# Fitting a minibinder to a bacterial SprT-like protein

A tyrosine sits on one helix of the SprT-like domain-containing protein from *Bradyrhizobium elkanii*, offering a binder both an aromatic ring to lean on and a hydroxyl for hydrogen bonding. Around it lies a mix of greasy and charged side chains.

The target: MILPLNAEVLARTYDYLCELPPFSKYNLPPSEDIKFTVIRSRKVFGRYFIDGGVHHIEISRANVGSHIVLLSTMSHEILHLHLEEVGACDMHGPVFQKFADRICKIHGFDRLTF

The starting design, an 89-residue minibinder: MSLLGKLADLAYQLLKAGLKGDKDTKDIIEELRKEASKLSAEDFKKFDSIVKEYQKVQKSNDPDKIIQMFDIYFKFHKLILLQYLKENQ

Predicted complex (target, then binder):
Amino acid sequence: MILPLNAEVLARTYDYLCELPPFSKYNLPPSEDIKFTVIRSRKVFGRYFIDGGVHHIEISRANVGSHIVLLSTMSHEILHLHLEEVGACDMHGPVFQKFADRICKIHGFDRLTF
Amino acid sequence: MSLLGKLADLAYQLLKAGLKGDKDTKDIIEELRKEASKLSAEDFKKFDSIVKEYQKVQKSNDPDKIIQMFDIYFKFHKLILLQYLKENQ
């Protein structure tokens, strides 16, 4: 099944996760300050980047086929955003992995695919 | 599969049915209520309230129905996460 994703669904998913630990402690920007885009890439599940001072989160409808994958993928991109905000971005290095361990333990995400 | 795992799977089945416009959800709802009845009376009431919201949205012609179905799923997931956190302190 292909989830009927659009920017509003992505923003709602982001807002939902921001209310929950550990994200609720991250002081994340409001969803209004983020550009959410549904993409069709078969190479990536999601992306985070800054362009022109604006946060972007992209989620692939081609690879995100279930609710749990949507939540896991959005959480992955939120972690990138958080680490960028606090000046600790290391892509998928040791800092990322430490936070990923905690996120996956709390939410029950598959650590290997996170 | 754990109780919380069963509840999560059933909530996802409701989301899929709601997104497809499949109104044949009686068995899924009955099973979800059966599994949720294994929780405290307070927590069962919270799950049951969300099931009633689902049934209302399922019958509606609201143009925002897809968003509403995701919101309902998120409410289920929040309750399941909170149960998990209580059990793990």

The binder meets this surface with its first and fourth helices. Each step makes one or two swaps in the incumbent, the best design so far. All structures and binding effects here come from computation, and none has been measured.

## 1. What do Ile67→Trp and Phe74→Ser do together?

On the binder's fourth helix, Ile67 touches the target's Glu8 and Val9, while Phe74 lies against its Arg12, Thr13 and Tyr16. With both swapped, predicted binding is weaker, and no reliable complex emerges. Added bulk at 67 or the missing ring at 74 could be responsible.

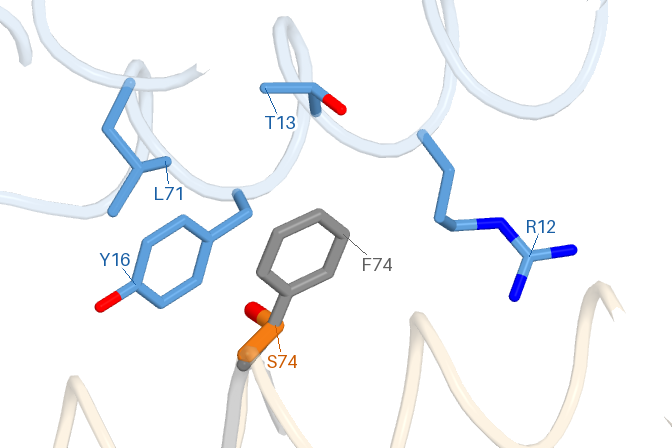
Phe74→Ser overlaid on the earlier pose, with the old side chain in gray, the new one in orange, and target residues Arg12, Thr13, Tyr16 and Leu71 in blue. Throughout, dashed lines are the polar contacts of just the one model drawn; the text counts only contacts that most of the models share.

## 2. How does Phe74→Leu fare?

This time only the ring facing the target's Arg12, Thr13 and Tyr16 is replaced. The variant is a poorer predicted binder, with no dependable placement on the target. Leucine is still hydrophobic, which suggests that the size or flat shape of phenylalanine matters too.

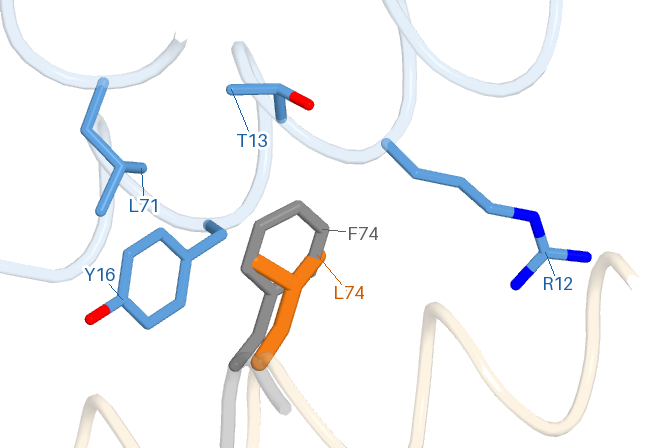
Phe74→Leu beside the target's Arg12, Thr13, Tyr16 and Leu71.

## 3. What happens with Tyr12→Ile?

Tyr12, on the binder's first helix, rests against the target's His67. Predicted binding is about the same after the swap, so the starting design remains the incumbent. Isoleucine also reaches that histidine, although binder Lys20 loses touch with target Met1. An aromatic ring seems dispensable here.

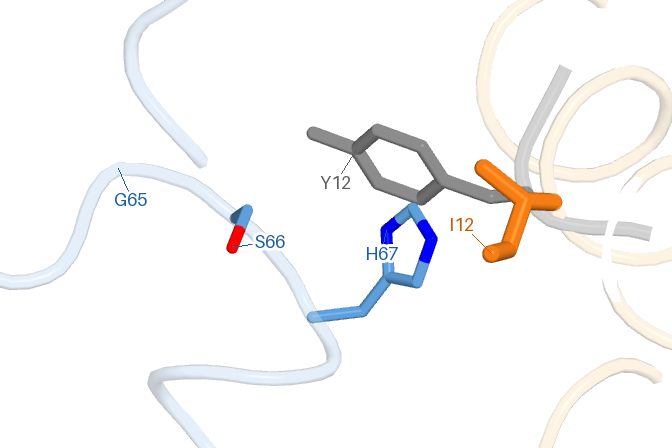
Tyr12→Ile near the target's Gly65, Ser66 and His67.

## 4. What does the charge reversal Asp64→Lys do?

Asp64 sits in a binder loop and has no lasting contact with the target. The lysine version is expected to be a stronger binder and becomes the incumbent. Lys64 only grazes the target's Glu8, so the gain may be electrostatic: a positive charge replaces a negative one near an acidic side chain.

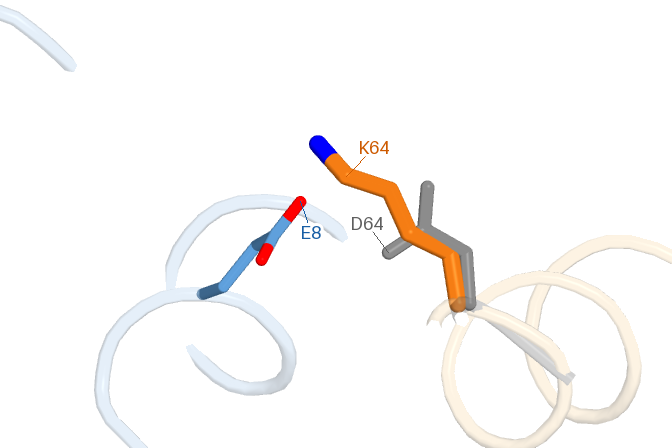
Asp64→Lys and the target's Glu8.

## 5. What comes of Leu85→Phe?

Leu85, toward the end of the binder's fourth helix, leans on the target's Ile106. Predicted binding is much weaker with phenylalanine, and the binder's position becomes uncertain. A rigid ring may fit poorly where a smaller, branched side chain sits comfortably.

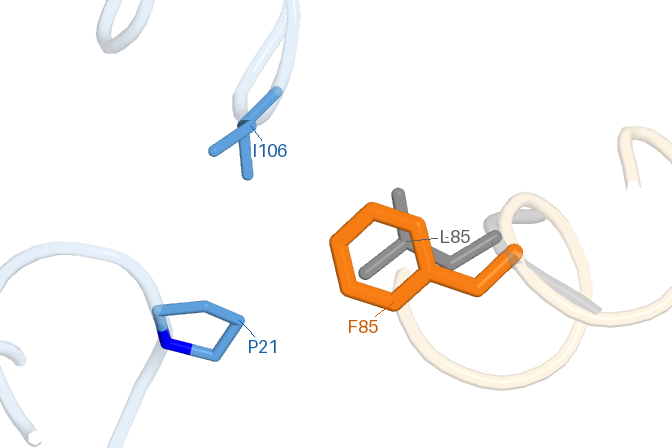
Leu85→Phe beside the target's Pro21 and Ile106.

## 6. How does the pair Leu15→Thr and Ile67→Arg do?

Binder Leu15, on the first helix, just brushes the target's His67, while the incumbent's Ile67 contacts target Glu8, Val9 and Arg12. The result is a far poorer predicted binder with no convincing docked arrangement. The new arginine might crowd the site or repel the target's Arg12, but its effect can't be separated from the threonine's.

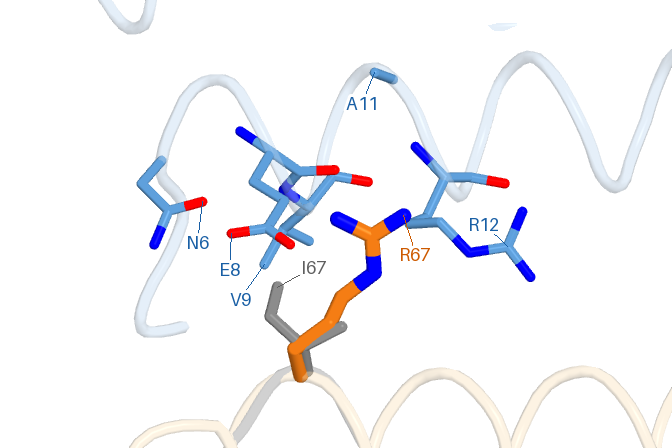
Ile67→Arg overlaid on the earlier pose, among target residues including Glu8, Val9 and Arg12.

## 7. What changes with Asp71→Glu?

Asp71, on the binder's fourth helix, forms a salt bridge with the target's Arg12. Lengthening it by one carbon makes predicted binding weaker. Glu71 carries the same charge but hardly meets the arginine, so the bridge appears to depend on geometry as well as charge.

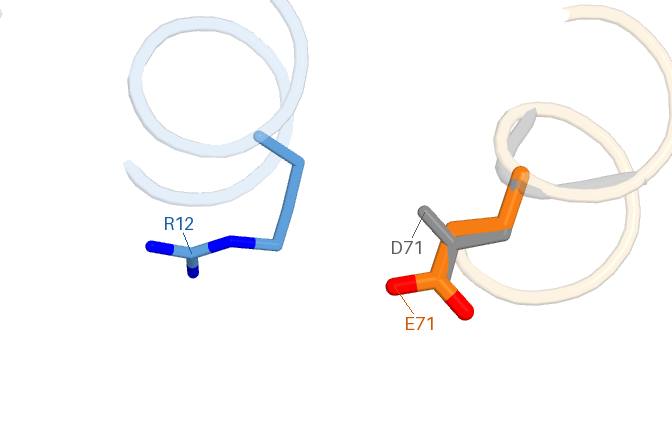
Asp71→Glu and the target's Arg12.

## 8. What is the effect of Phe70→Glu?

Phe70, also on the binder's fourth helix, covers the target's Pro4 and Val9. This variant is expected to be a much weaker binder, and its complex can't be modelled with confidence. The likely cost is placing a charge, which prefers water, against a nonpolar patch.

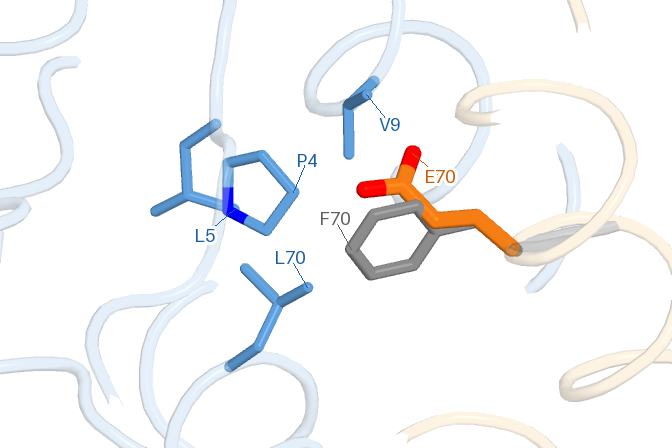
Phe70→Glu overlaid on the earlier pose, with the target's Pro4, Leu5, Val9 and Leu70.

## 9. Where does Phe74→Glu lead?

Here an acid replaces the binder ring that lies across target Arg12, Thr13 and Tyr16. Predicted binding is far weaker, with no trustworthy pose to inspect. The nearby arginine evidently doesn't compensate. Serine, leucine and glutamate all lack the broad aromatic face that this spot seems to prefer.

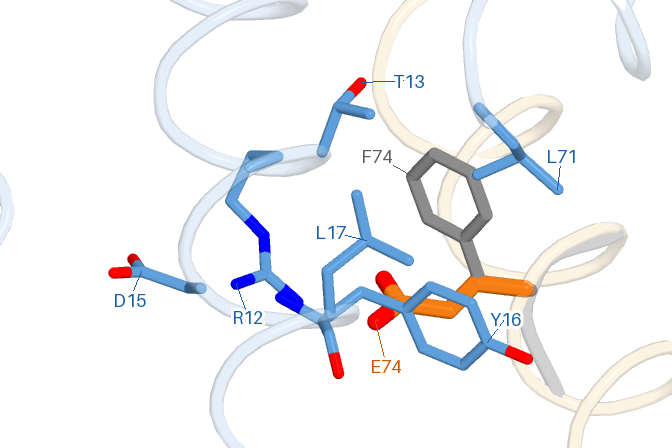
Phe74→Glu overlaid on the earlier pose, among target residues including Arg12, Thr13, Asp15 and Tyr16.

## 10. How does His77→Met play out?

His77, on the binder's fourth helix, hydrogen-bonds to the target's Tyr16 and nestles against both it and Leu71. Methionine makes a poorer predicted binder. It still touches the tyrosine but gives up the hydrogen bond and the leucine contact, and a backbone hydrogen bond between binder Lys78 and target Tyr16 also disappears. Histidine probably suits this spot because it offers a ring and a polar partner at once.

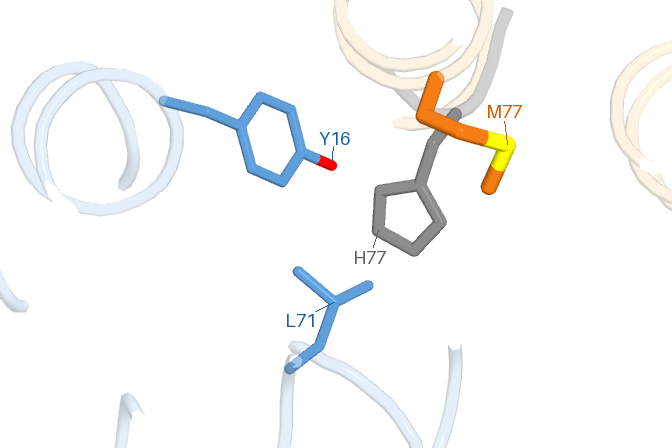
His77→Met beside the target's Tyr16 and Leu71.

## 11. What does Tyr73→Asp bring?

From the fourth helix, binder Tyr73 presses against the target's His67 and hydrogen-bonds to it. With aspartate, predicted binding is weaker. Yet Asp73 keeps both interactions, and binder Leu15, Phe70 and Phe74 now also settle against that histidine. The contacts don't explain this loss.

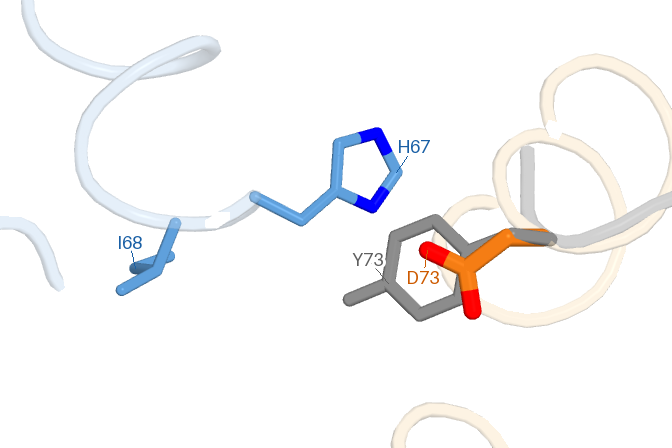
Tyr73→Asp near the target's His67 and Ile68.

## 12. What about Leu85→Tyr?

The binder leucine resting on target Ile106 now gives way to a ring with a hydroxyl. The design is expected to be a weaker binder. Tyr85 trades the snug nonpolar contact for a hydrogen bond to that isoleucine's backbone, and binder Lys20 loses target Met1. The new bond may be why the drop is milder than with phenylalanine, but neither ring seems to fit as well as leucine.

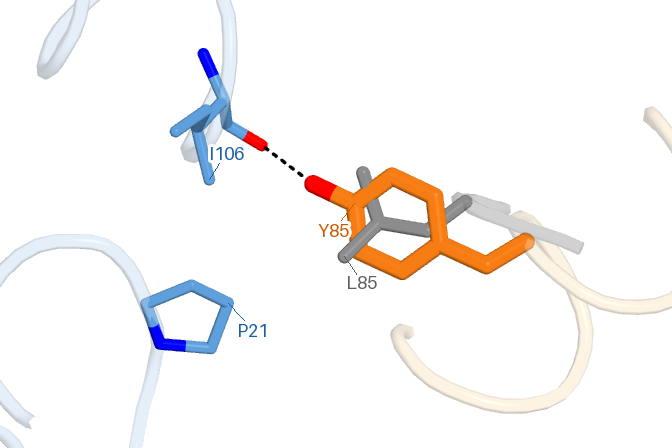
Leu85→Tyr beside the target's Pro21 and Ile106.

## 13. What follows from Ile67→Val?

This swap trims one carbon from the binder side chain touching target Glu8, Val9 and Arg12. Predicted binding is much stronger, and Val67 joins Lys64 in the incumbent.

Valine stays against the target's Glu8 and Arg12 but lets go of its Val9, while binder Lys64 now makes firmer contact with that glutamate. A smaller side chain may let this end of the helix seat more closely. That would fit the losses with bulky tryptophan and arginine, though each came with a second swap.

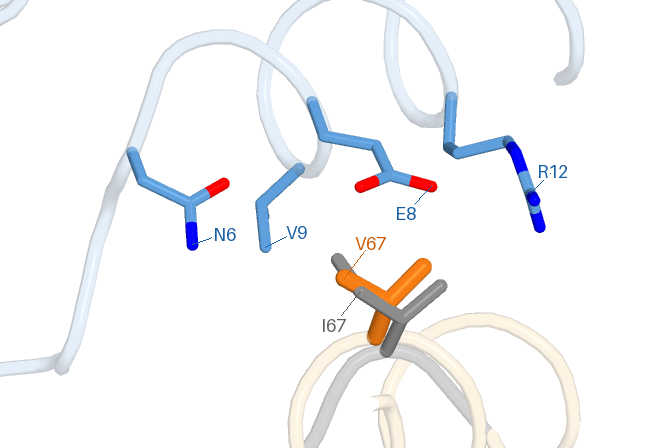
Ile67→Val among the target's Asn6, Glu8, Val9 and Arg12.

## 14. What do Ala8→Asp and Leu82→Phe do in combination?

Ala8, on the binder's first helix, has no consistent target contact, and Leu82, on the fourth, only skims the target's Leu20. The pair yields a far better predicted binder, and both swaps are carried forward.

Binder Asp8 hydrogen-bonds to target His67, and Phe82 spreads over the target's Leu20 and Pro21. Elsewhere, binder Phe74 gains a backbone hydrogen bond with target Tyr16, Phe70 leaves target Pro4, and Tyr73 loses its hydrogen bond to target His67. The new polar partner and the wider hydrophobic cover could each help, and this step doesn't tell them apart.

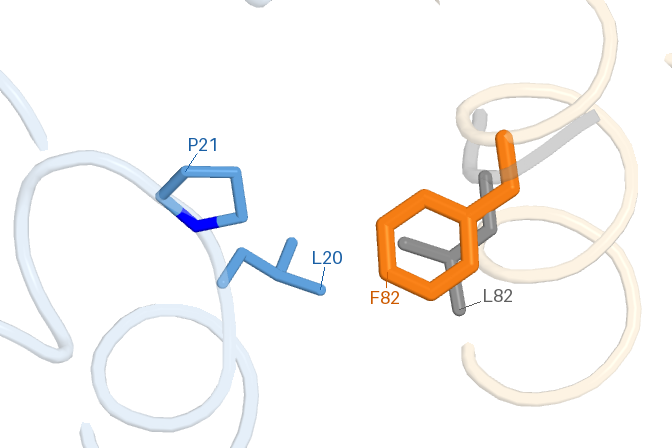
Leu82→Phe beside the target's Leu20 and Pro21.

## 15. How do Tyr12→Ser and Leu19→Asp fare?

Both sit on the binder's first helix, Tyr12 against target His67 and Leu19 against target Met1 and Pro4. Predicted binding comes out weaker.

Ser12 touches and hydrogen-bonds to the histidine, but binder Asp8 loses its own bond there, and Asp19 makes only glancing contact with leucine's former partners. Binder Lys16 gains a hydrogen bond to the backbone of target Gly65, Phe70 picks up target Pro4 and Leu5, and Lys78 leaves target Leu20. A charge facing a greasy patch is a plausible cause, though either swap could contribute.

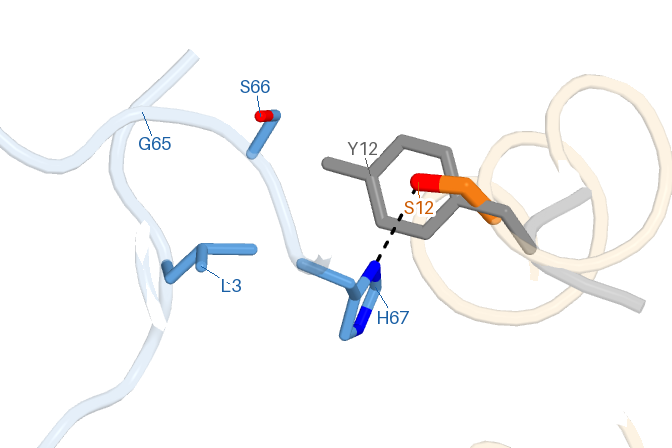
Tyr12→Ser near the target's Leu3, Gly65, Ser66 and His67.

## 16. What happens with Lys78→Leu?

Lys78, on the binder's fourth helix, lies along the target's Tyr16 and Leu20, shares a backbone hydrogen bond with that tyrosine, and forms a salt bridge with target Glu19. The leucine variant is a poorer predicted binder.

Leu78 keeps only the tyrosine interactions. Binder Phe74 also loses its backbone hydrogen bond, and Phe82 slips off target Leu20. The missing positive charge is a likely cause.

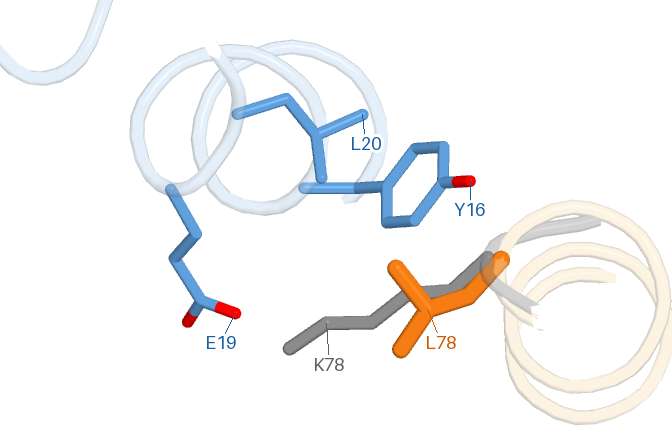
Lys78→Leu beside the target's Tyr16, Glu19 and Leu20.

## 17. How does Lys78→Arg compare?

The same binder lysine, in contact with target Tyr16, Glu19 and Leu20, is exchanged for another basic residue. Predicted binding is essentially unchanged, and the incumbent keeps lysine. Arg78 retains the salt bridge and the tyrosine interactions without the leucine contact, which suggests that the charge pair matters more than that contact does.

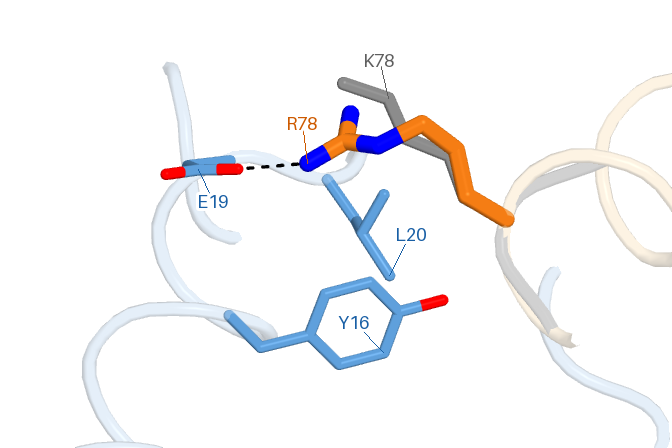
Lys78→Arg with the target's Tyr16, Glu19 and Leu20.

## 18. What comes of Leu19→Gln with Lys78→Tyr?

Binder Leu19 covers target Met1 and Pro4, while Lys78 pairs with target Glu19 and touches the target's Tyr16 and Leu20. With both replaced, the design is expected to be a much weaker binder, and no reliable pose is found. It may suffer from losing a hydrophobic contact and a salt bridge at once, but the share of each is unknown.

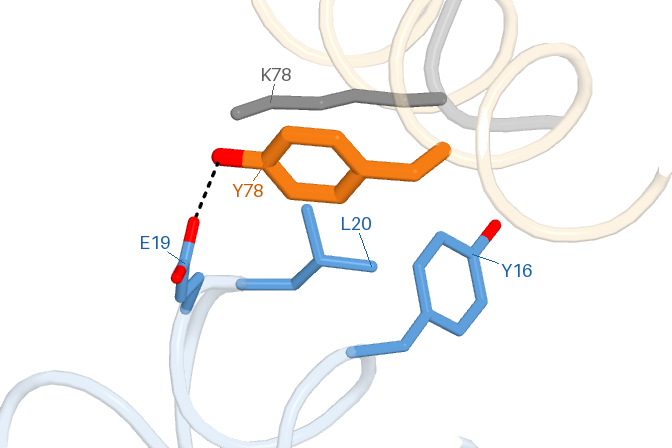
Lys78→Tyr near the target's Tyr16, Glu19 and Leu20.

## What this target wants

The best design overall is the incumbent from step 14, carrying Ala8→Asp, Asp64→Lys, Ile67→Val and Leu82→Phe. It is a far better predicted binder than the start, with a confidently modelled interface.

Its sequence: MSLLGKLDDLAYQLLKAGLKGDKDTKDIIEELRKEASKLSAEDFKKFDSIVKEYQKVQKSNDPKKIVQMFDIYFKFHKLILFQYLKENQ

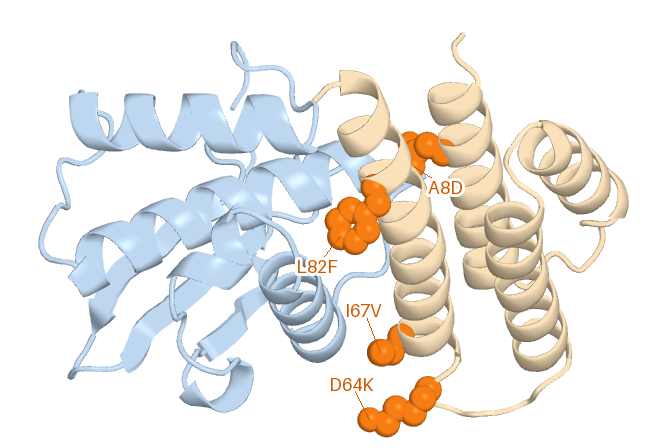
The whole final complex, with the target in pale blue, the binder in pale orange, and side chains that differ from the start as orange spheres.

The predictions favor an interface carried mainly by the binder's fourth helix. Around the target's Tyr16, they prefer phenylalanine at binder position 74 and a hydrogen-bonding histidine at 77. Hydrophobic residues extend the contact in both directions: Phe70 on target Val9 and Leu70, a compact valine at 67, and Leu85 on target Ile106. Binder Leu81 meets target Leu20 and His107, but no step tests it.

They also favor matched charges, with binder Lys64 bridging to target Glu8, a short Asp71 to target Arg12, and lysine or arginine at 78 to target Glu19. Beside the target's His67, binder position 73 prefers tyrosine to aspartate, while 12 accepts tyrosine or isoleucine. Binder Asp8 and Phe82 are favored as a pair, and Leu19 looks worth keeping, although it is never swapped alone.

The predictions argue against acids at binder positions 70 and 74, aromatic rings at 85, a longer acid at 71, an uncharged residue at 78 and, more tentatively, extra bulk at 67.